# Fitting an antibody to the helices of a Fido domain

How can one binder cover greasy side chains while satisfying the charges beside them? This site on a Fido domain-containing protein poses that problem: its helices mix leucines and aromatic rings with arginines and acids, which are costly to bury without partners.

Target sequence: MPEGLTLAEVLELHDRQIARYGGSSGLREPGLLESALAQPTQELFGQARYPSVPAQAAAYLYFISRAHAFVDANKRTALNCALVWLALHGLRLTLTPDEVFDLTLQVAQGHFSLGEVIERFEGAT

Starting antibody Fv: VH: QVQLVQSGAEVKKPGASVKVSCKASGYTSEDYLTGWFRQAPGQGLEWIGDINIYRGHINYNEIFKGKATMTADTSTNTAYMELSSLRSEDTAVYYCSRDFFFDYDPYWGQGTLVTVSS VL: DIQMTQRPDSLSASVGDRVTMSCKSSQSLSFLNPDMNYLTWYQQKPGQPPKLLIYWARYRDSGVPDRFSGSGSGTDFTFTISSLQPEDIATYYCQNNYDISLTFGQGTKVEIK

Co-folded model of the target and the binder:
Amino acid sequence: MPEGLTLAEVLELHDRQIARYGGSSGLREPGLLESALAQPTQELFGQARYPSVPAQAAAYLYFISRAHAFVDANKRTALNCALVWLALHGLRLTLTPDEVFDLTLQVAQGHFSLGEVIERFEGAT
Amino acid sequence: QVQLVQSGAEVKKPGASVKVSCKASGYTSEDYLTGWFRQAPGQGLEWIGDINIYRGHINYNEIFKGKATMTADTSTNTAYMELSSLRSEDTAVYYCSRDFFFDYDPYWGQGTLVTVSS
Amino acid sequence: DIQMTQRPDSLSASVGDRVTMSCKSSQSLSFLNPDMNYLTWYQQKPGQPPKLLIYWARYRDSGVPDRFSGSGSGTDFTFTISSLQPEDIATYYCQNNYDISLTFGQGTKVEIK
């Protein structure tokens, strides 16, 4: 079975975001992050909870940004995890960079359900 | 659409300073990275530095430290890059760019020609 | 700094030809695994700013024709135009985006015979 992004990989993505773009480092709630990372590749009753790669990427964006486990860069880290997951499977979003960033801001603000984010990702890959 | 519009061409004498502006339109977020680059006539591209003013974060290419100064005004969505102690070797087209946390620059300004001549 | 070396410096080809050029970095640009590489390809026509074509070594930006592609991993990267068109006359640059200090290759100039 494909494995999800590991905690170590997500911490490296976060460290890169802080180093490249600024902000305060630190992981405030490691348990919340671990819980968020468990969701996108979860299986229930032998079936993938999020069966498409775009749905899994949307789940990374949704759960990481809303867990707010880092001191800073929660949105950027969530977005980068989603995009990296797509890229590792040979996919990309067809949205413009500013559209993708705006979507991420709205997800972090709670303006979309997870189902709405999944629909957006599936429609844009 | 995101668009970056730079200030007009400048002609300067050696020893003077120049300040190039880069105004963004077509989006509302203040949290982004503005990059600055130059290209001397007939030459390749050279990175000067970048700034995320929202985060107070600035990276300079080592060779431009003390030479270039980057600032920004978020109320007008305008970034600035100032070069001091101009020399003829500073004659180049200067570009700004925007990176939205993706480790690449999808948006570029039209360029500002700075000519330094005695 | 990571040094970026492009080959060739220039090339001439006929319309319809497959064109390739290389970009080598002095250090690996891979992040997390060999399929994630922070390398960017730009097209620049005279008097114009650089135009983003390929990000993360192999992904086309929105609106970029599918005749343009990128490949490679680690320190060795290739940019390909599958069928050269007259409007593809330009200089093509690779750029390291792995490091905080961004560096470019010297460029490959593409001309029509």
């Amino acid at each position: 079975m494909p494995e999800g992004l590991t905690l170590a990989e997500v911490l490296e993505l976060h460290d890169r975001q802080i180093a490249r773009y600024g902000g305060s480092s630190g992981l405030r709630e490691p348990g919340l992050l671990e819980s968020a990372l468990a969701q996108p590749t979860q299986e229930l009753f032998g079936q993938a909870r999020y069966p498409s790669v775009p749905a899994q990427a949307a789940a990374y964006l949704y759960f990481i940004s809303r867990a707010h486990a880092f001191v800073d860069a929660n949105k950027r880290t969530a977005l980068n995890c989603a995009l990296v997951w797509l890229a590792l499977h040979g996919l990309r979003l067809t949205l413009t960079p500013d559209e993708v960033f705006d979507l991420t801001l709205q997800v972090a603000q709670g303006h979309f359900s997870l189902g709405e984010v999944i629909e957006r990702f599936e429609g844009a890959t | 659409q995101v668009q970056l519009v730079q200030s007009g061409a400048e002609v300067k004498k050696p020893g003077a300073s120049v300040k190039v502006s880069c105004k963004a339109s077509g989006y509302t977020s203040e949290d982004y990275l503005t990059g600055w680059f130059r290209q001397a006539p007939g030459q390749g591209l050279e990175w000067i530095g970048d700034i995320n003013i929202y985060r107070g974060h600035i990276n300079y290419n080592e060779i431009f430290k003390g030479k270039a100064t980057m600032t920004a005004d978020t109320s007008t969505n305008t970034a600035y890059m100032e070069l001091s102690s101009l020399r003829s070797e500073d004659t180049a087209v200067y570009y700004c760019s925007r990176d939205f946390f993706f480790d690449y620059d999808p948006y570029w300004g039209q360029g500002t020609l700075v000519t330094v001549s005695s | 700094d990571i040094q970026m070396t492009q080959r060739p410096d220039s090339l001439s080809a006929s319309v319809g030809d497959r064109v390739t050029m290389s970009c080598k970095s002095s250090q690996s640009l891979s992040f997390l695994n060999p399929d994630m590489n922070y390398l960017t390809w730009y097209q620049q026509k005279p008097g114009q700013p650089p135009k983003l074509l390929i990000y993360w070594a192999r992904y086309r930006d929105s609106g970029v024709p599918d005749r343009f592609s990128g490949s490679g991993s680690g320190t060795d990267f290739t940019f390909t135009i599958s069928s050269l068109q007259p409007e593809d006359i330009a200089t093509y640059y690779c750029q390291n985006n792995y490091d905080i200090s961004l560096t470019f290759g010297q460029g490959t100039k593409v001309e029509i015979k």

All structures and outcomes here are computed predictions rather than measurements. Antibody residues are marked HC (heavy chain) or LC (light chain), and unmarked residues are the target's. Numbering is sequential along each chain. Each variant is built on the incumbent, the best design so far, and its mutations carry forward only if it ranks better.

## 1. CDR-L1 and CDR-L2

What does LC Tyr38Leu + LC Arg60Asp do?

Prediction: The ranking hardly moves. Leucine rests against Arg16 as tyrosine did. LC position 60 hydrogen-bonds to Arg92 through its own backbone, which may explain why reversing its charge is tolerated.

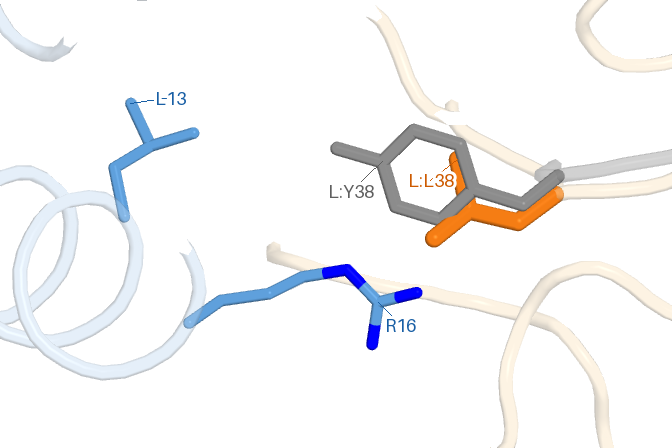
LC Tyr38Leu near Leu13 and Arg16, with the old side chain gray, the new one orange and target residues blue. Dashes in these pictures mark polar contacts in a single prediction; the text follows the consensus of the predictions, so the two can differ.

## 2. CDR-H2 and CDR-L1

How does HC Arg55Asn + LC Met36Leu fare?

Prediction: It ranks better and becomes the incumbent. HC Arg55 paired with Asp72 but sat near the positive Arg76; neutral asparagine instead hydrogen-bonds to the Tyr21 backbone. LC Leu36 settles against Val84, which methionine only grazed. Relieved repulsion, the new bond or closer packing could each contribute.

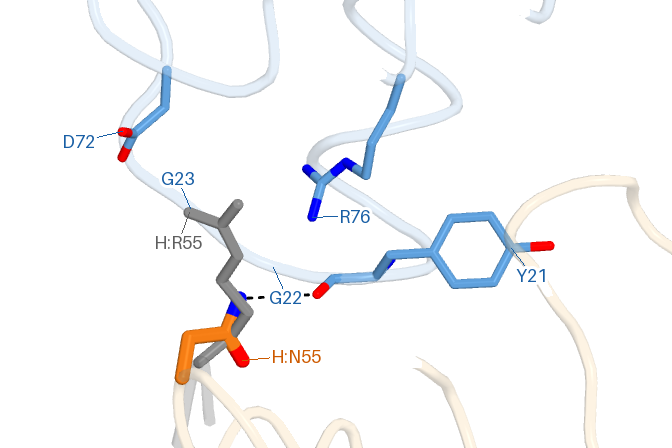
HC Arg55Asn with Tyr21, Gly22, Asp72 and Arg76.

## 3. CDR-L1 and CDR-L3

What follows from LC Leu36Phe + LC Tyr98Leu?

Prediction: It is roughly a tie. Phenylalanine reaches Ala87 as well as Val84, without evident benefit. LC position 98 keeps its bond to Arg16, which comes from the backbone and needs no ring.

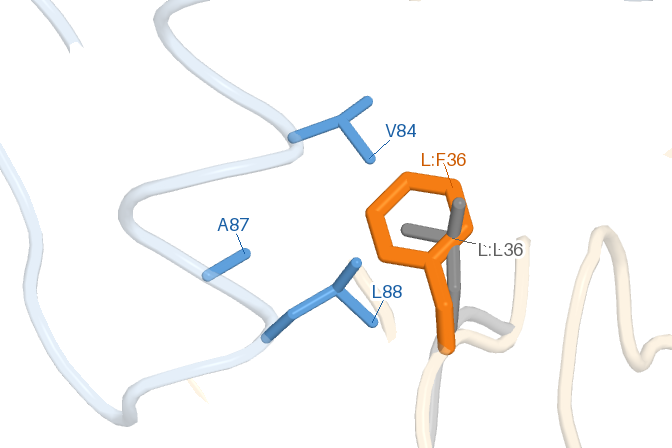
LC Leu36Phe beside Val84, Ala87 and Leu88.

## 4. CDR-H2 and CDR-L3

Where does HC Asp50Trp + LC Tyr98Trp rank?

Prediction: Far worse than the incumbent. HC Asp50's salt bridge to Arg20 gives way to a bulky, uncharged ring, and HC Asn59 loses its bond to the Arg20 backbone. LC Trp98 keeps its backbone bond to Arg16 and adds packing, so disruption around Arg20 is the likelier cause.

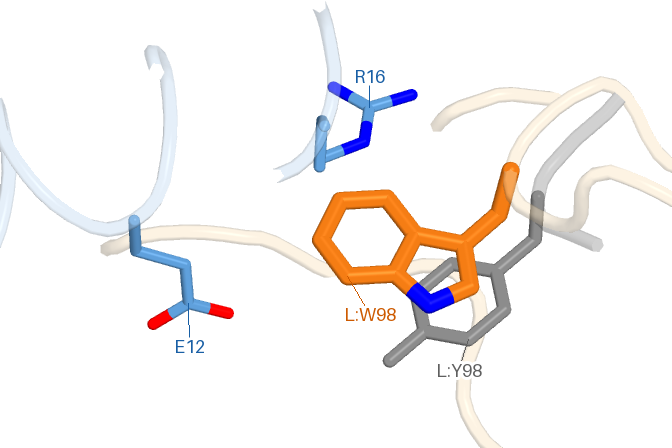
LC Tyr98Trp near Glu12 and Arg16.

## 5. CDR-L2 and CDR-L3

What is the effect of LC Arg58Val + LC Ile100Glu?

Prediction: The variant ranks worse. LC Arg58 merely brushed Ala87, whereas LC Ile100 lay against Ala19 and bonded to Arg20 through its backbone. Neither replacement keeps a lasting contact, and losing the isoleucine probably matters more.

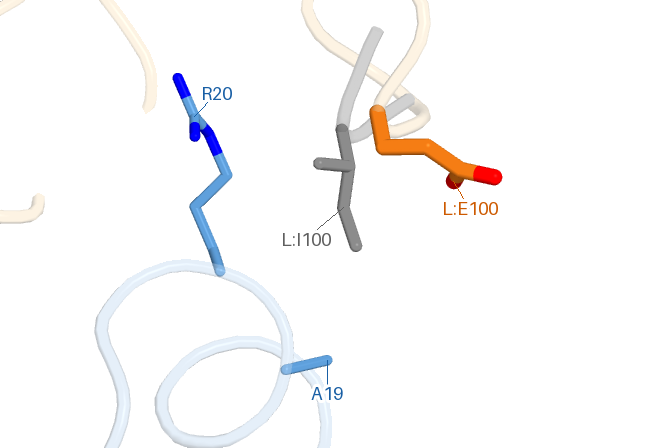
LC Ile100Glu with Ala19 and Arg20.

## 6. CDR-H3 and CDR-L2

How does HC Asp99Ala + LC Trp56Asp compare?

Prediction: It comes out worse. Alanine cannot make HC Asp99's hydrogen bond to Tyr21. LC Trp56 covered Leu83, Val84 and Ala87, a nonpolar patch that the small, charged aspartate abandons. Either loss could be responsible.

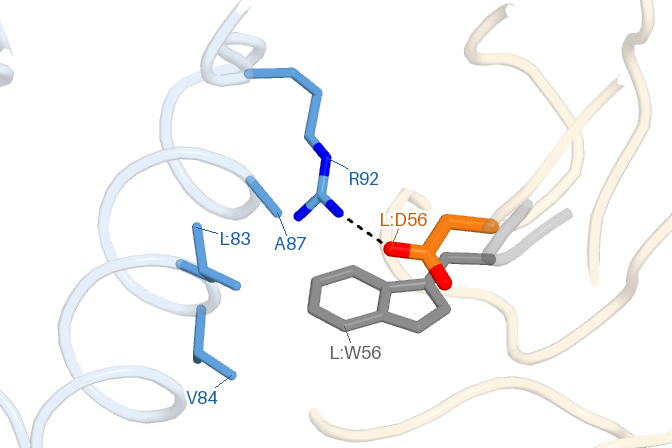
LC Trp56Asp with Leu83, Val84, Ala87 and Arg92.

## 7. Neighbours in CDR-H3

What happens with HC Phe101Tyr + HC Phe102Thr?

Prediction: This pair ranks better and is carried forward. HC Tyr101 preserves the packing against target Tyr21, Arg76 and Phe101, and its backbone still bonds to Gln17 and Asn80. Threonine largely gives up HC Phe102's contacts with Leu79, Leu83, Pro97 and Val100, while HC Tyr104 replaces HC Tyr107 against Pro97. These contacts do not readily explain the gain.

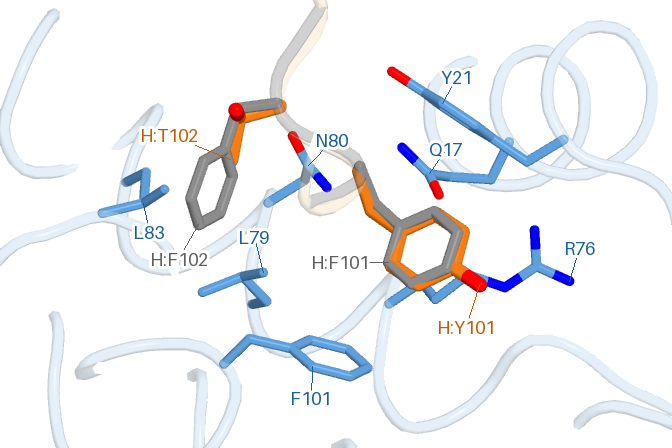
HC Phe101Tyr + HC Phe102Thr among target Tyr21, Arg76, Leu79, Leu83 and Phe101.

## 8. CDR-H3 and CDR-L3

Does HC Tyr101Trp + LC Tyr98Glu change the ranking?

Prediction: Not appreciably. The larger ring extends to Lys75, Leu79 and Leu105, but its backbone bond to Gln17 disappears, perhaps an even trade. LC Glu98 retains the backbone bond to Arg16 without forming a salt bridge.

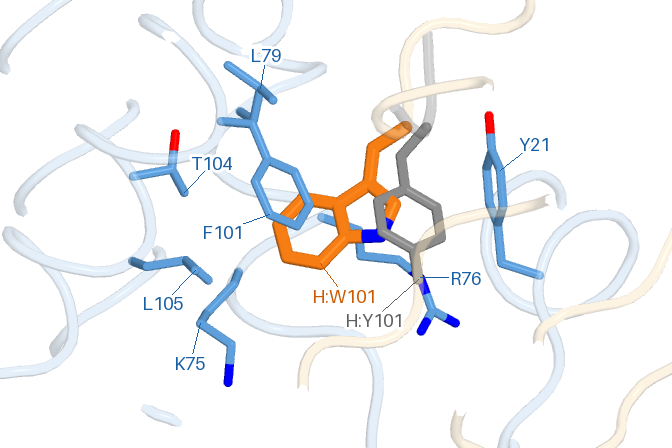
HC Tyr101Trp among target Tyr21, Lys75, Arg76, Leu79, Phe101 and Leu105.

## 9. CDR-H3 and CDR-L2

What comes of HC Tyr101Phe + LC Tyr59Val?

Prediction: It ranks about level. Phenylalanine reproduces HC Tyr101's contacts. Valine touches Arg92, giving up LC Tyr59's contacts with Ala87 and Gly90. The hydroxyl of HC Tyr101 seems dispensable, which suggests, without isolating it, that HC Phe102Thr drove the gain in variant 7.

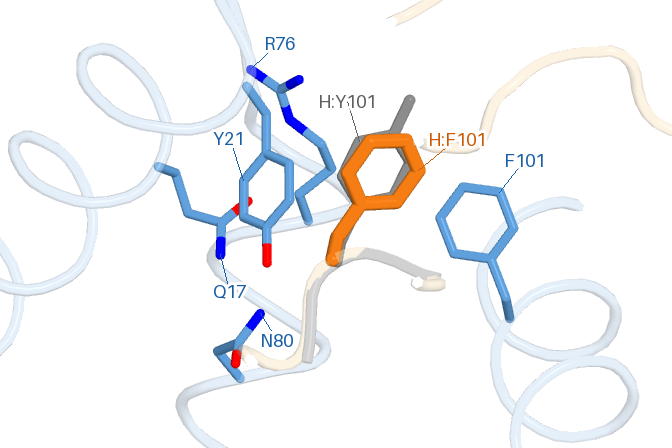
HC Tyr101Phe with target Gln17, Tyr21, Arg76, Asn80 and Phe101.

## 10. CDR-H3 and CDR-L3

How does HC Phe100Pro + LC Ile100Leu perform?

Prediction: It places worse. Proline still meets Pro97 and Asp98, but neighbouring HC Tyr101 loses its backbone bonds to Gln17 and Asn80, plausibly because proline constrains the loop. Leucine leans on Arg20, losing LC Ile100's Ala19 contact and backbone bond, so it may share the blame.

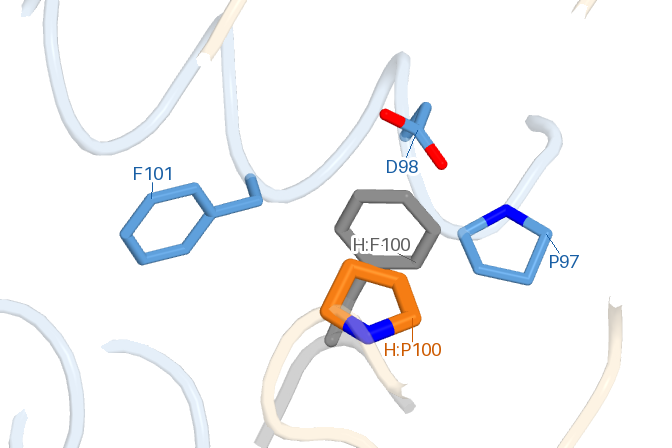
HC Phe100Pro near target Pro97, Asp98 and Phe101.

## 11. CDR-H3 and CDR-L1

What does HC Tyr104Asp + LC Tyr38Gly bring?

Prediction: The rank is essentially unchanged. Aspartate exchanges packing at Pro97 for a salt bridge to Arg92, while glycine loses touch with Arg16. These effects may cancel, or both may be minor.

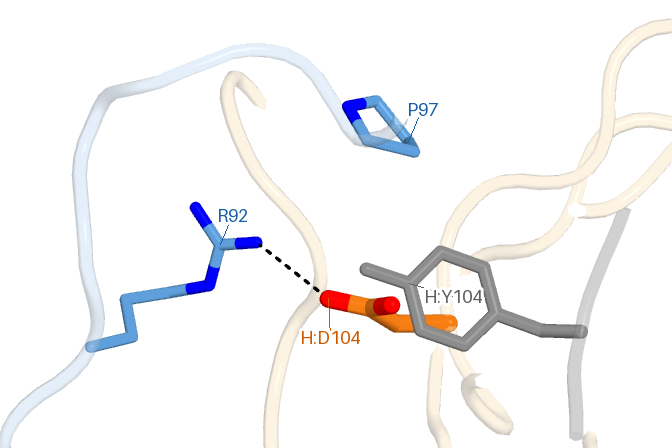
HC Tyr104Asp with Arg92 and Pro97.

## 12. Within CDR-L1

Where does LC Leu32Ile + LC Leu36Val land?

Prediction: About even with the incumbent. Isoleucine keeps Glu9 and Glu12 but lets go of Leu13, and the shorter valine only skims Val84. Close packing here appears optional, which points tentatively to HC Arg55Asn as the useful mutation in variant 2.

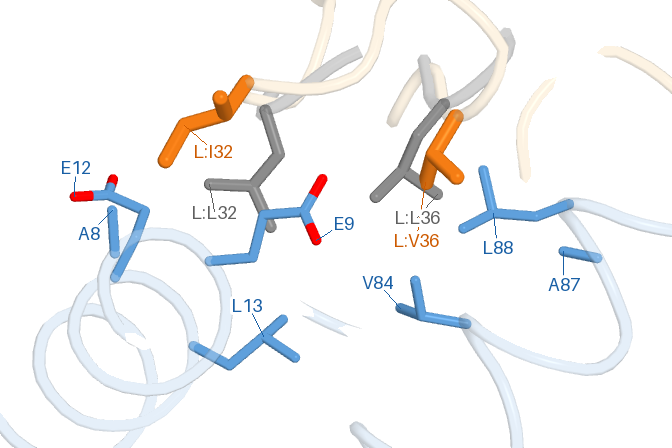
LC Leu32Ile + LC Leu36Val with Glu9, Glu12, Leu13, Val84 and Leu88.

## 13. CDR-H2 and CDR-H3

What results from HC Asn55Arg + HC Asp99Asn?

Prediction: The design ranks worse. Arginine again brings positive charge near Arg76 and forfeits the bond to the Tyr21 backbone. HC Asn99 still touches Tyr21 but lacks aspartate's hydrogen bond. Both mutations deprive Tyr21 of a polar partner, and their effects cannot be separated.

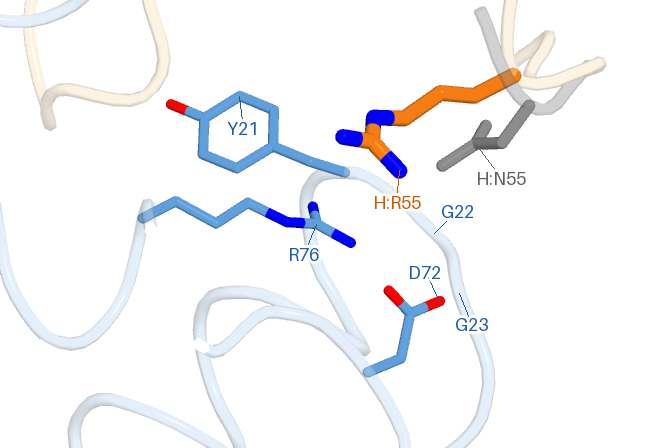
HC Asn55Arg with Tyr21, Gly22, Asp72 and Arg76.

## 14. Within CDR-H3

How does HC Tyr101Ser + HC Tyr107Arg rank?

Prediction: Worse than the incumbent. Serine's backbone bonds to Tyr21, but the ring packing against target Tyr21, Arg76 and Phe101 is gone, along with the bonds to Gln17 and Asn80. Arginine loses HC Tyr107's hydrogen bond to Asp98 and, despite its complementary charge, forms no salt bridge. Either tyrosine could be important.

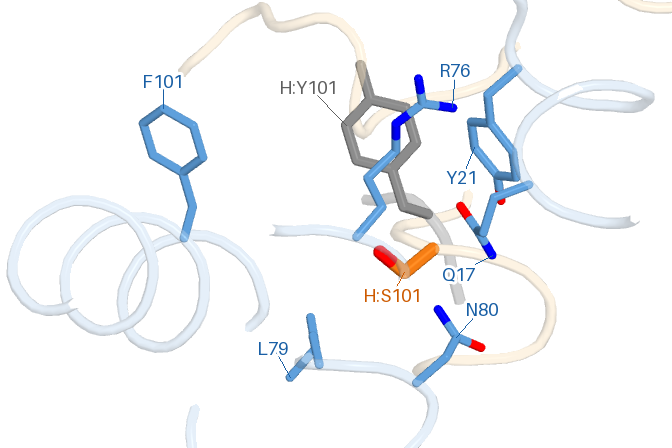
HC Tyr101Ser among target Gln17, Tyr21, Arg76, Asn80 and Phe101.

## 15. CDR-L1 and CDR-L2

What about LC Tyr38Leu + LC Arg60Leu?

Prediction: It ranks neither better nor worse. The packing against Arg16 and the backbone bond to Arg92 both persist. LC position 60 makes that bond with basic, acidic and nonpolar side chains alike.

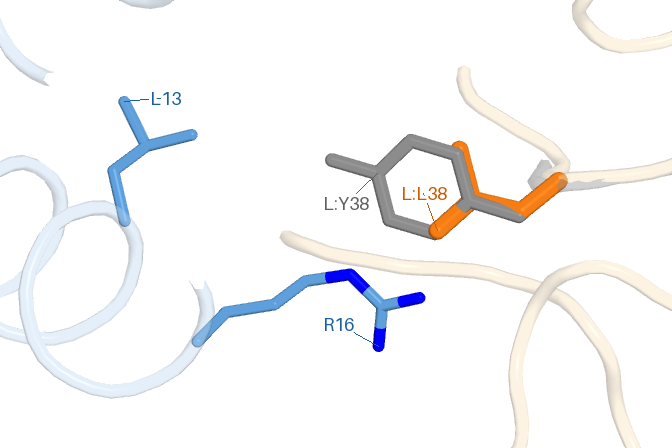
LC Tyr38Leu beside Leu13 and Arg16.

## 16. CDR-H3 and CDR-L2

How does HC Asp99Ser + LC Trp56Leu turn out?

Prediction: The ranking gets worse. Serine keeps a hydrogen bond to Tyr21 but no longer nestles against it. Leucine only grazes Ala87 and leaves Leu83 and Val84. Preserving hydrogen bonding and nonpolar character is apparently insufficient, so size or charge may also matter.

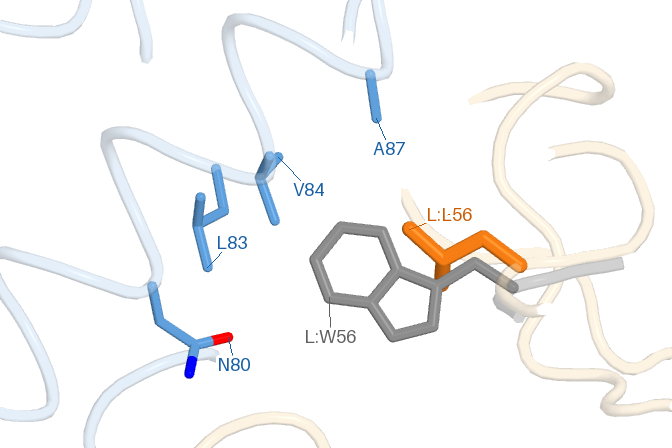
LC Trp56Leu with Asn80, Leu83, Val84 and Ala87.

## 17. CDR-L1 and CDR-L2

Does LC Tyr38Glu + LC Tyr59Leu shift the ranking?

Prediction: It stays about the same. Glutamate gains a salt bridge to Arg16, but LC Phe31 and LC Asn97 lose their contacts with that arginine, possibly offsetting it. Leucine stays against Ala87 without tyrosine's hydrogen bond.

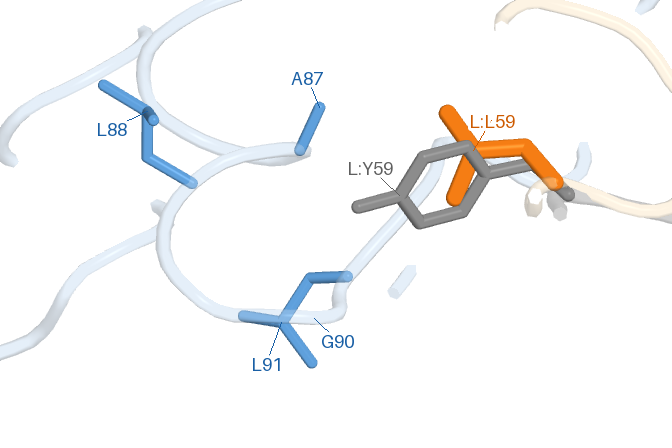
LC Tyr59Leu near Ala87, Leu88, Gly90 and Leu91.

## What this target wants

The best design overall is variant 7, which carries HC Arg55Asn + HC Phe101Tyr + HC Phe102Thr + LC Met36Leu. It ranks better than the start, and its interface is predicted with confidence.

Final sequence: VH: QVQLVQSGAEVKKPGASVKVSCKASGYTSEDYLTGWFRQAPGQGLEWIGDINIYNGHINYNEIFKGKATMTADTSTNTAYMELSSLRSEDTAVYYCSRDFYTDYDPYWGQGTLVTVSS VL: DIQMTQRPDSLSASVGDRVTMSCKSSQSLSFLNPDLNYLTWYQQKPGQPPKLLIYWARYRDSGVPDRFSGSGSGTDFTFTISSLQPEDIATYYCQNNYDISLTFGQGTKVEIK

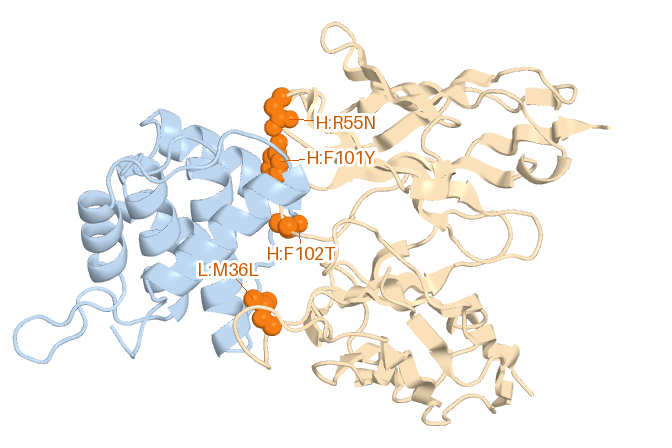
The whole final complex, with the target pale blue, the binder pale orange and side chains that differ from the start as orange spheres.

Because mutations come in pairs, preferences at single positions are inferences. The predictions favor an aromatic ring at HC position 101, set against target Tyr21, Arg76 and Phe101; phenylalanine, tyrosine and tryptophan all serve. Beside it, they favor threonine over phenylalanine at HC position 102.

They also favor well-placed polar partners: HC Asp50 for Arg20, HC Asn55 and HC Asp99 for Tyr21, and HC Tyr107 for Asp98. For nonpolar cover, they prefer the broad LC Trp56 over Leu83, Val84 and Ala87, and the branched LC Ile100 against Ala19. LC positions 32, 36, 38, 59, 60 and 98 tolerate substitution, and new salt bridges to Arg16 or Arg92 bring no evident gain.

For predicted binding, the changes to avoid are bulk in place of HC Asp50, positive charge near Arg76, proline at HC position 100, and smaller side chains in place of the rings at HC position 101 and LC position 56.